# Side-chain substitutions in a minibinder against an SseB N-terminal domain protein

The surface covered by the binder combines an exposed strand edge, a neighbouring patch rich in aromatic side chains, and the loops and helices around them. It belongs to an SseB protein N-terminal domain-containing protein from Eubacteriales.

Target sequence: MFKDLFKKKEVVDNNINFDVLVEKVKKMPFKEGQNFLWKETFSLDKWNFITKPVMDINDPRPFIGEVEGKGWMYVFTDGPHARKFGEAQRLVNADGSINTIAMEPAKAVEWLCKWEESGVYGIMFNAGEFCWFAPIANLKPIMEYLNGGNA

Starting binder, 93 residues: MKSLKEELREKGYREVPTEDPNVKIFVDENGDVVAIIIKFDIKDFLKELAGNVEFLKEIYKEQFPDEEEFIEAMQEFGFPKPFLKALLDYILR

In silico complex, binder last:
């Protein structure tokens, strides 16, 4: 029988979520906080997108925000954030559900670059909450830097 | 400086209006949906970022010497220029 279970601290790794992370970022120098946020963003297993229900998950049909003529893709750290935004913006299916797809960051960047060619300028992570932005053109350089361009 | 709509139109996609004047659908030559566009004016955009507005106001006051440096830094991290101009007009007067 394992004794001292009441003394065991919570498992510290893998429990960080972005709502907690954001509160830490708010207390940092701006550029340092943004760099930290993007590092953690690229460490996600998957990036979530709101899309039309589609027959082919390799050809997602996205919802795109437009501000001042520029397109912005909505991206989310997890399903709950995507669902909350989709409900608030009434991006729901007839049954009240939100259609999302998840992509690994590297695949997401490739897909986003194709949409950049169609006039989507940037992405908005976790819109409707504490939101962070990047031009799509910055995503590949960030990913390459994080993948060990620096030892 | 082509807009999102101009770029989509140049790819051969057509805009189809919906019941919501702020929501447009673009379709391909077969009528299949390519994308759904949700238009925001600046004031609506700021409402979507309500939590960010207070944060950015504090960051501007505490960490930047002037508007020009604030705008440059924020654009570097992807904040859209119309948002930054509207933000400054809103919080600084």
């Amino acid at each position: 029988m394992f004794k001292d279970l009441f003394k065991k601290k919570e498992v510290v790794d893998n429990n960080i979520n972005f709502d907690v992370l954001v509160e830490k970022v708010k207390k940092m120098p701006f550029k340092e906080g943004q760099n930290f946020l993007w590092k953690e963003t690229f460490s996600l297993d998957k990036w979530n997108f709101i899309t039309k229900p589609v027959m082919d998950i390799n050809d997602p049909r996205p919802f795109i925000g437009e501000v001042e003529g520029k397109g912005w893709m909505y991206v989310f750290t997890d399903g709950p954030h995507a669902r909350k935004f989709g409900e608030a913006q009434r991006l729901v299916n007839a049954d009240g559900s939100i259609n999302t797809i998840a992509m690994e960051p590297a695949k997401a960047v490739e897909w986003l670059c194709k949409w950049e060619e169609s006039g989507v300028y940037g992405i908005m992570f976790n819109a409707g909450e504490f939101c962070w932005f990047a031009p799509i053109a910055n995503l590949k350089p960030i990913m390459e830097y994080l993948n060990g361009g620096n030892a | 400086m082509k807009s999102l709509k101009e770029e989509l139109r140049e790819k051969g996609y057509r805009e189809v209006p919906t019941e919501d004047p702020n929501v447009k659908i673009f379709v391909d030559e077969n009528g299949d949906v390519v994308a759904i566009i949700i238009k925001f004016d600046i004031k609506d955009f700021l409402k979507e970022l309500a939590g960010n507005v207070e944060f950015l106001k504090e960051i501007y006051k505490e960490q930047f010497p002037d508007e020009e440096e604030f705008i440059e830094a924020m654009q570097e991290f992807g904040f859209p220029k119309p948002f930054l101009k509207a933000l400054l007009d809103y919080i600084l007067r």

All structures and binding outcomes described here are computed rather than measured. Each variant is built on and compared with the baseline, the best design so far. Substitutions always refer to the binder.

## L8S and Q63F

Binder L8, in helix 1, grazes target W115 and S118. Q63, in helix 2, rests on target P29 and hydrogen-bonds to the backbone of F30.

The variant underperforms in silico. The serine only brushes target S118, and the phenylalanine only brushes F30. A phenyl ring cannot replace the amide's hydrogen bond, which may explain part of the loss.

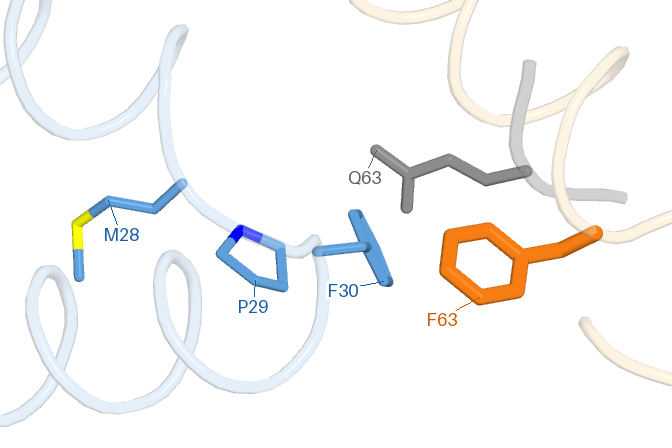
Q63F beside target M28, P29 and F30, with the old side chain gray, the new one orange and target residues blue. Here and below, any dashes link polar atoms that lie close in one sampled model; the discussion ignores those that don't recur across predictions.

## F45I, L49M and M74N

In binder helix 2, F45 lies against target V67, M124 and F133, and L49 against C131 and F133. M74, in helix 3, touches target F30.

In silico, this combination underperforms by a wide margin. No reliable binding arrangement emerges. Shrinking, reshaping and adding polarity to three hydrophobic contacts at once plausibly spoils the fit.

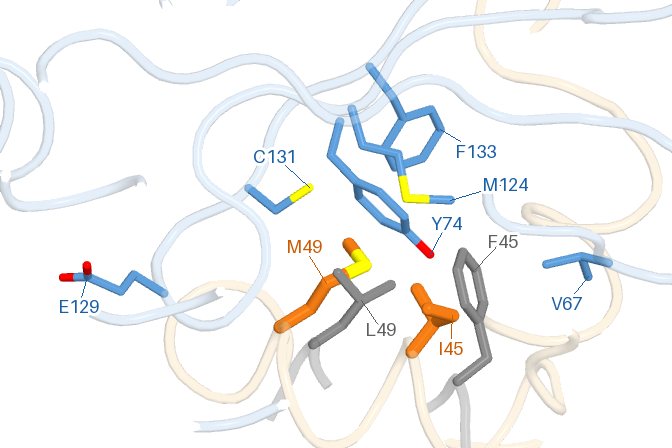
L49M and F45I near target V67, M124, C131 and F133.

## K11R, I36P and F77L

Binder K11 touches target S118. I36, in strand 3, pairs its backbone with target P62 and I64 and contacts K52 and F63. F77, in helix 3, meets target F30, K31 and Q34.

Together the substitutions underperform in silico. Arginine adds a hydrogen bond to target S118, but leucine misses K31 and proline loses the backbone bond to P62. Proline has no amide hydrogen to donate, so weakened strand pairing is a likely contributor.

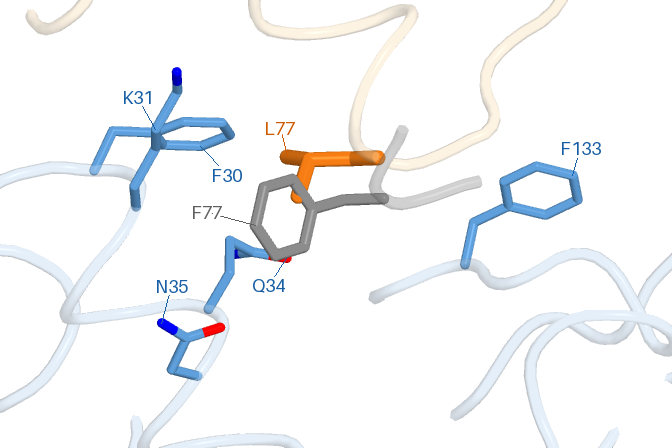
F77L with target F30, K31 and Q34.

## K11T, V33Y and F40V

Binder K11 sits against target S118, and the backbone of loop residue V33 bonds to R61. F40, just past strand 3, touches target G65, V67, Y74 and Q89 and pairs its backbone with E66.

The result underperforms the baseline in silico. Tyrosine gains target K52, but threonine has no stable contact and valine keeps only the backbone pairing. Both probably lack the necessary reach.

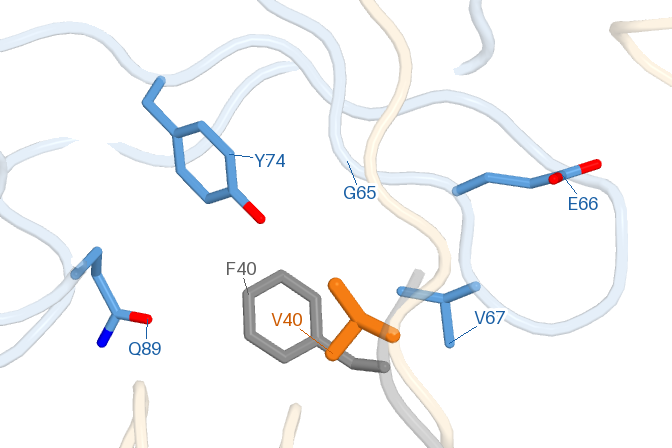
F40V with target G65, E66, V67, Y74 and Q89.

## L4I and A35L

Binder L4, in helix 1, nestles against target E66, G71 and G119, with a backbone bond to G69. A35, in strand 3, lies on target W115.

This pair underperforms in silico, and its placement on the target is uncertain. Leucine may be too bulky for the alanine's space, or position 4 may be sensitive to shape.

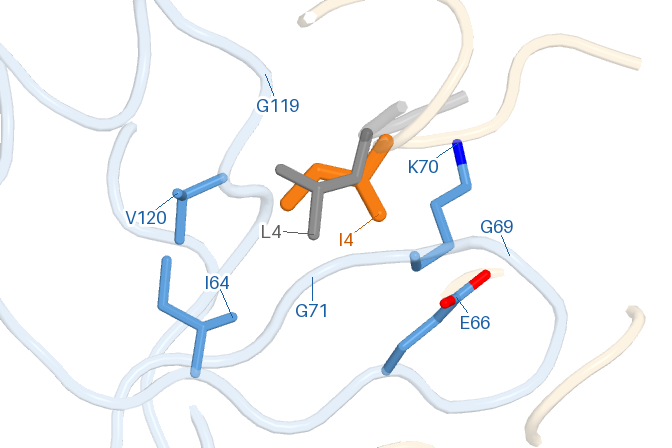
L4I among target E66, G69, G71 and G119.

## L4H, F77L and P80M

Binder L4 again starts beside target E66, G71 and G119, and F77 beside F30, K31 and Q34. Loop residue P80 rests on target W72.

The baseline outperforms this variant in silico. Without a dependable model of the complex, the cause stays open. Histidine's polarity, the missing phenyl ring and a loop loosened by removing proline are all candidates.

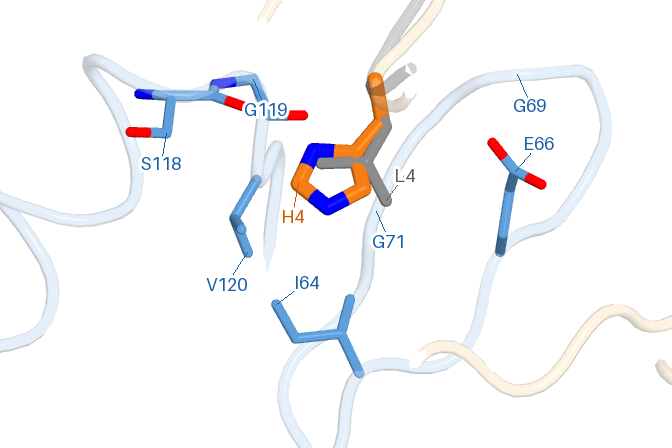
L4H near target E66, G69, G71 and G119.

## I37Y and F55M

Binder I37, in strand 3, contacts target I64 and E66. F55, in helix 2, fits against target K26, F30 and F130.

The variant underperforms severely in silico and finds no convincing position on the target. Methionine may be a poor substitute for a ring between two target phenylalanines, and tyrosine may crowd the strand pairing.

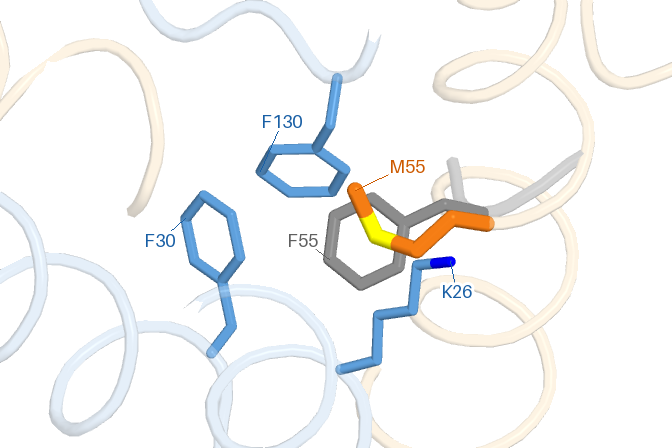
F55M with target K26, F30 and F130.

## I37L and I59D

Here the change to binder I37, which touches target I64 and E66, accompanies one at I59, a helix 2 residue lying on target F30.

These substitutions underperform in silico, leaving the complex poorly defined. Burying a carboxylate against an aromatic ring is probably costly, and leucine also gives up the beta branching that favors strands.

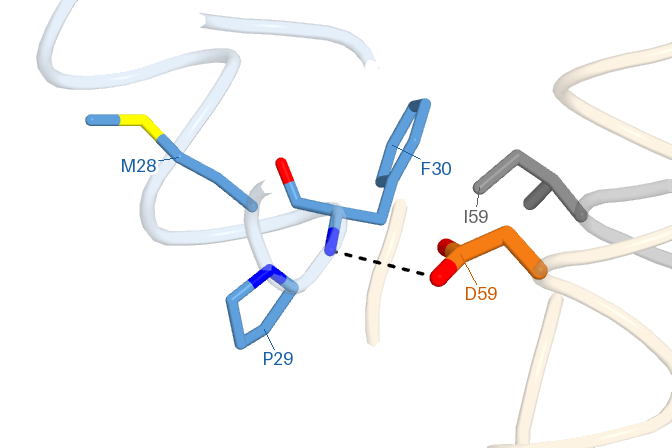
I59D beside target M28, P29 and F30.

## I37R and E48Y

Binder I37 covers target I64 and E66, while E48, in helix 2, hydrogen-bonds to target Q89.

In silico, the variant underperforms. Arginine forms a salt bridge with target E66 but leaves I64. Tyrosine contacts target F85 and Q89, retains the Q89 hydrogen bond and gains a backbone bond to G128. These gains do not explain the result, although every variant replacing I37 has lost ground, suggesting that its shape matters.

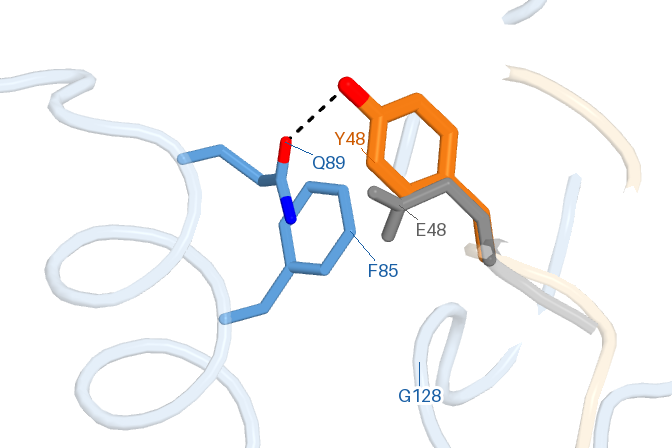
E48Y with target F85, Q89 and G128.

## I36T and F79L

Binder I36 touches target K52 and F63 while pairing with the backbone of P62 and I64. Loop residue F79 leans on target F133.

This variant outperforms the baseline in silico and replaces it. Threonine keeps the pairing and target F63 but releases K52, and leucine still meets F133. Elsewhere, binder L4, P80 and F83 gain target V120, K70 and V67, respectively. Threonine's beta branching probably preserves the strand, and the smaller leucine may let the binder settle, but neither is tested alone.

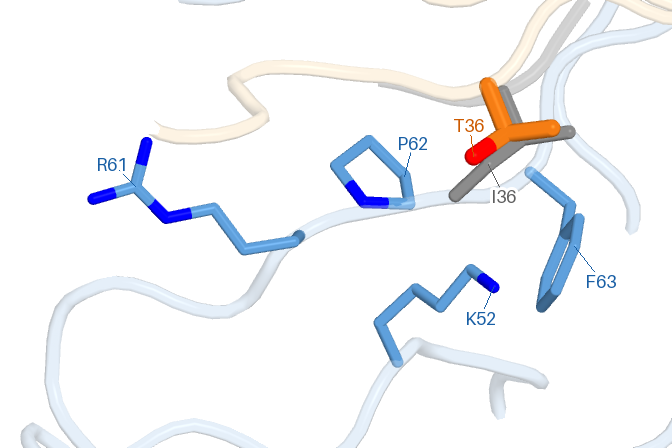
I36T with target K52, R61, P62 and F63.

## T36I and F40L

Binder T36 pairs with target P62 and I64 and touches F63. F40 spreads over target G65, V67, Y74 and Q89.

The variant roughly matches the baseline in silico and is not kept. Isoleucine recovers target K52. Leucine retains V67 and the backbone bond to E66, while binder E48 switches its hydrogen bond from target Q89 to Y74. Both positions appear to tolerate these exchanges, unless their effects cancel.

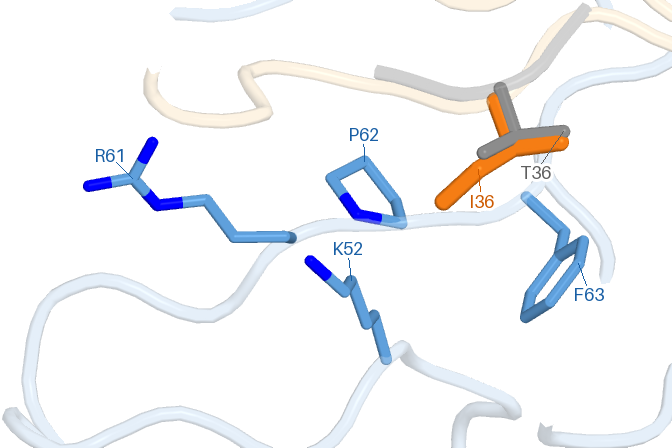
T36I with target K52, R61, P62 and F63.

## E7K, V33I and F40L

Binder E7, in helix 1, touches target G119, and V33 bonds through its backbone to R61. F40 still contacts target G65, V67, Y74 and Q89.

The three substitutions outperform the baseline in silico and are carried forward. Lysine reaches target S118 as well as G119, isoleucine keeps the R61 bond, and leucine holds V67 and the E66 pairing. Binder E48 again turns to target Y74, and L79 gains W72. A positive charge may suit a region containing target E66 and E117, though lysine makes no salt bridge and its contribution is not isolated.

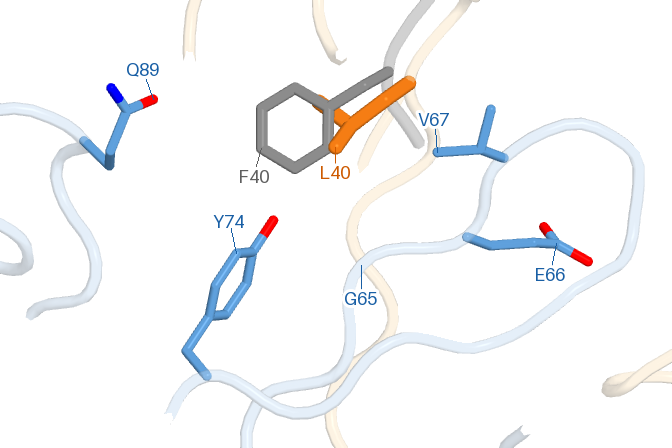
F40L with target G65, E66, V67, Y74 and Q89.

## K5R and E48L

Binder K5, in helix 1, only skims target E66. E48 now hydrogen-bonds to target Y74, lies against Y74 and F85, and has a backbone bond to G128.

Outperforming in silico, this pair becomes the new baseline. Arginine forms a salt bridge with target E66. Leucine gives up the side-chain hydrogen bond, keeps the other contacts and adds target M124. Better charge pairing and a nonpolar side chain in a largely hydrophobic pocket could both help.

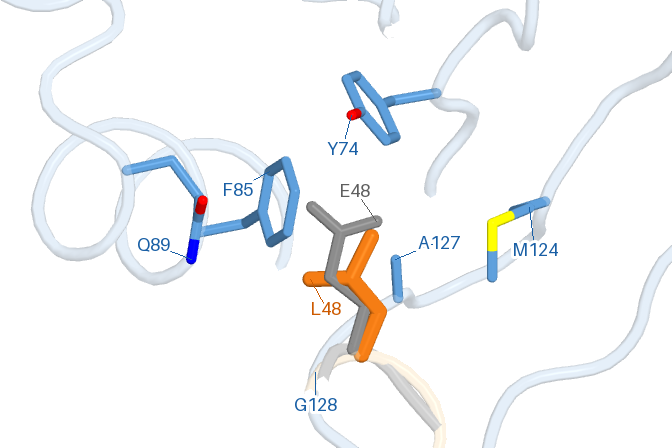
E48L among target Y74, F85, M124 and G128.

## F55Y and Q63E

Binder F55 contacts target K26, F30 and F130. Q63 rests on target P29 and hydrogen-bonds to the backbone of M28 and F30.

The variant performs about level with the baseline in silico, so the baseline stays. Tyrosine keeps the same partners. Glutamate loses the bond to target M28 but retains the one to F30. Preserving the ring and a hydrogen-bond acceptor probably accounts for the tolerance.

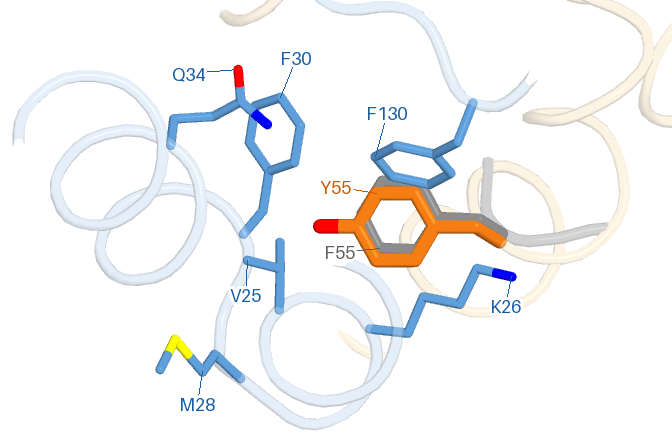
F55Y with target K26, F30 and F130.

## L4V, I25D and F77P

Binder L4 touches target E66 and G119, with a backbone bond to G69. I25, in strand 2, has no lasting target contact, and F77 meets target F30, K31 and Q34.

The variant underperforms in silico and is dropped. Valine preserves the leucine's contacts, aspartate grazes target K52, and proline trades the ring's partners for F133. Proline may distort helix 3, and aspartate may destabilize the binder's own sheet.

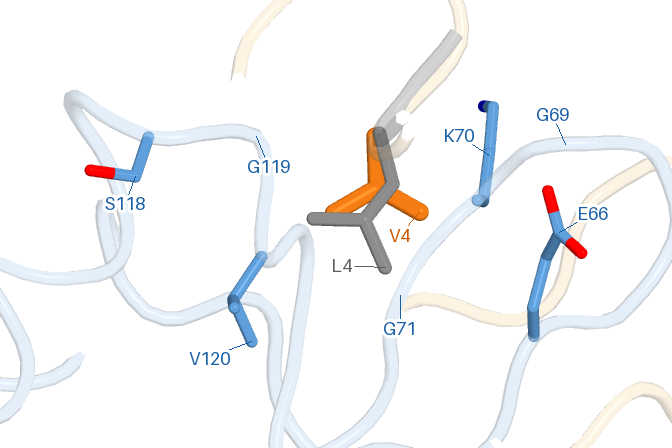
L4V near target E66, G69, G71 and G119.

## The resulting design

The best design carries K5R, E7K, V33I, I36T, F40L, E48L and F79L. It outperforms the starting binder in silico by a large margin, with a confidently predicted interface.

Final sequence: MKSLREKLREKGYREVPTEDPNVKIFVDENGDIVATIIKLDIKDFLKLLAGNVEFLKEIYKEQFPDEEEFIEAMQEFGLPKPFLKALLDYILR

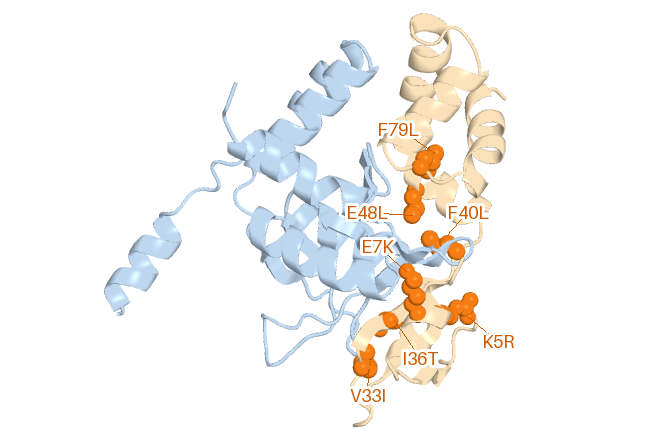
The whole final complex, with the target pale blue, the binder pale orange and side chains that differ from the start as orange spheres.

## What the target asks of a binder

The predictions favor a binder strand whose positions 36, 38 and 40 pair with the backbone of target P62, I64 and E66. Threonine or isoleucine suits position 36, isoleucine 37, a small residue 35 and leucine 40. In helix 1, they favor L4, with R5 facing target E66 and K7 beside S118.

Helix 2 is best modelled with hydrophobic F45, L48 and L49 over target V67, Y74, M124 and F133, and L79 adds to the cover of F133. Target F30 calls for an aromatic ring at binder position 55, nonpolar I59 and M74, phenylalanine at 77, and a side chain at 63 that can hydrogen-bond to its backbone.

The predictions disfavor proline at binder positions 36 and 77, short side chains at 11 and 40, and polar replacements against target F30's ring. Because substitutions are always tested in groups, these preferences remain inferences.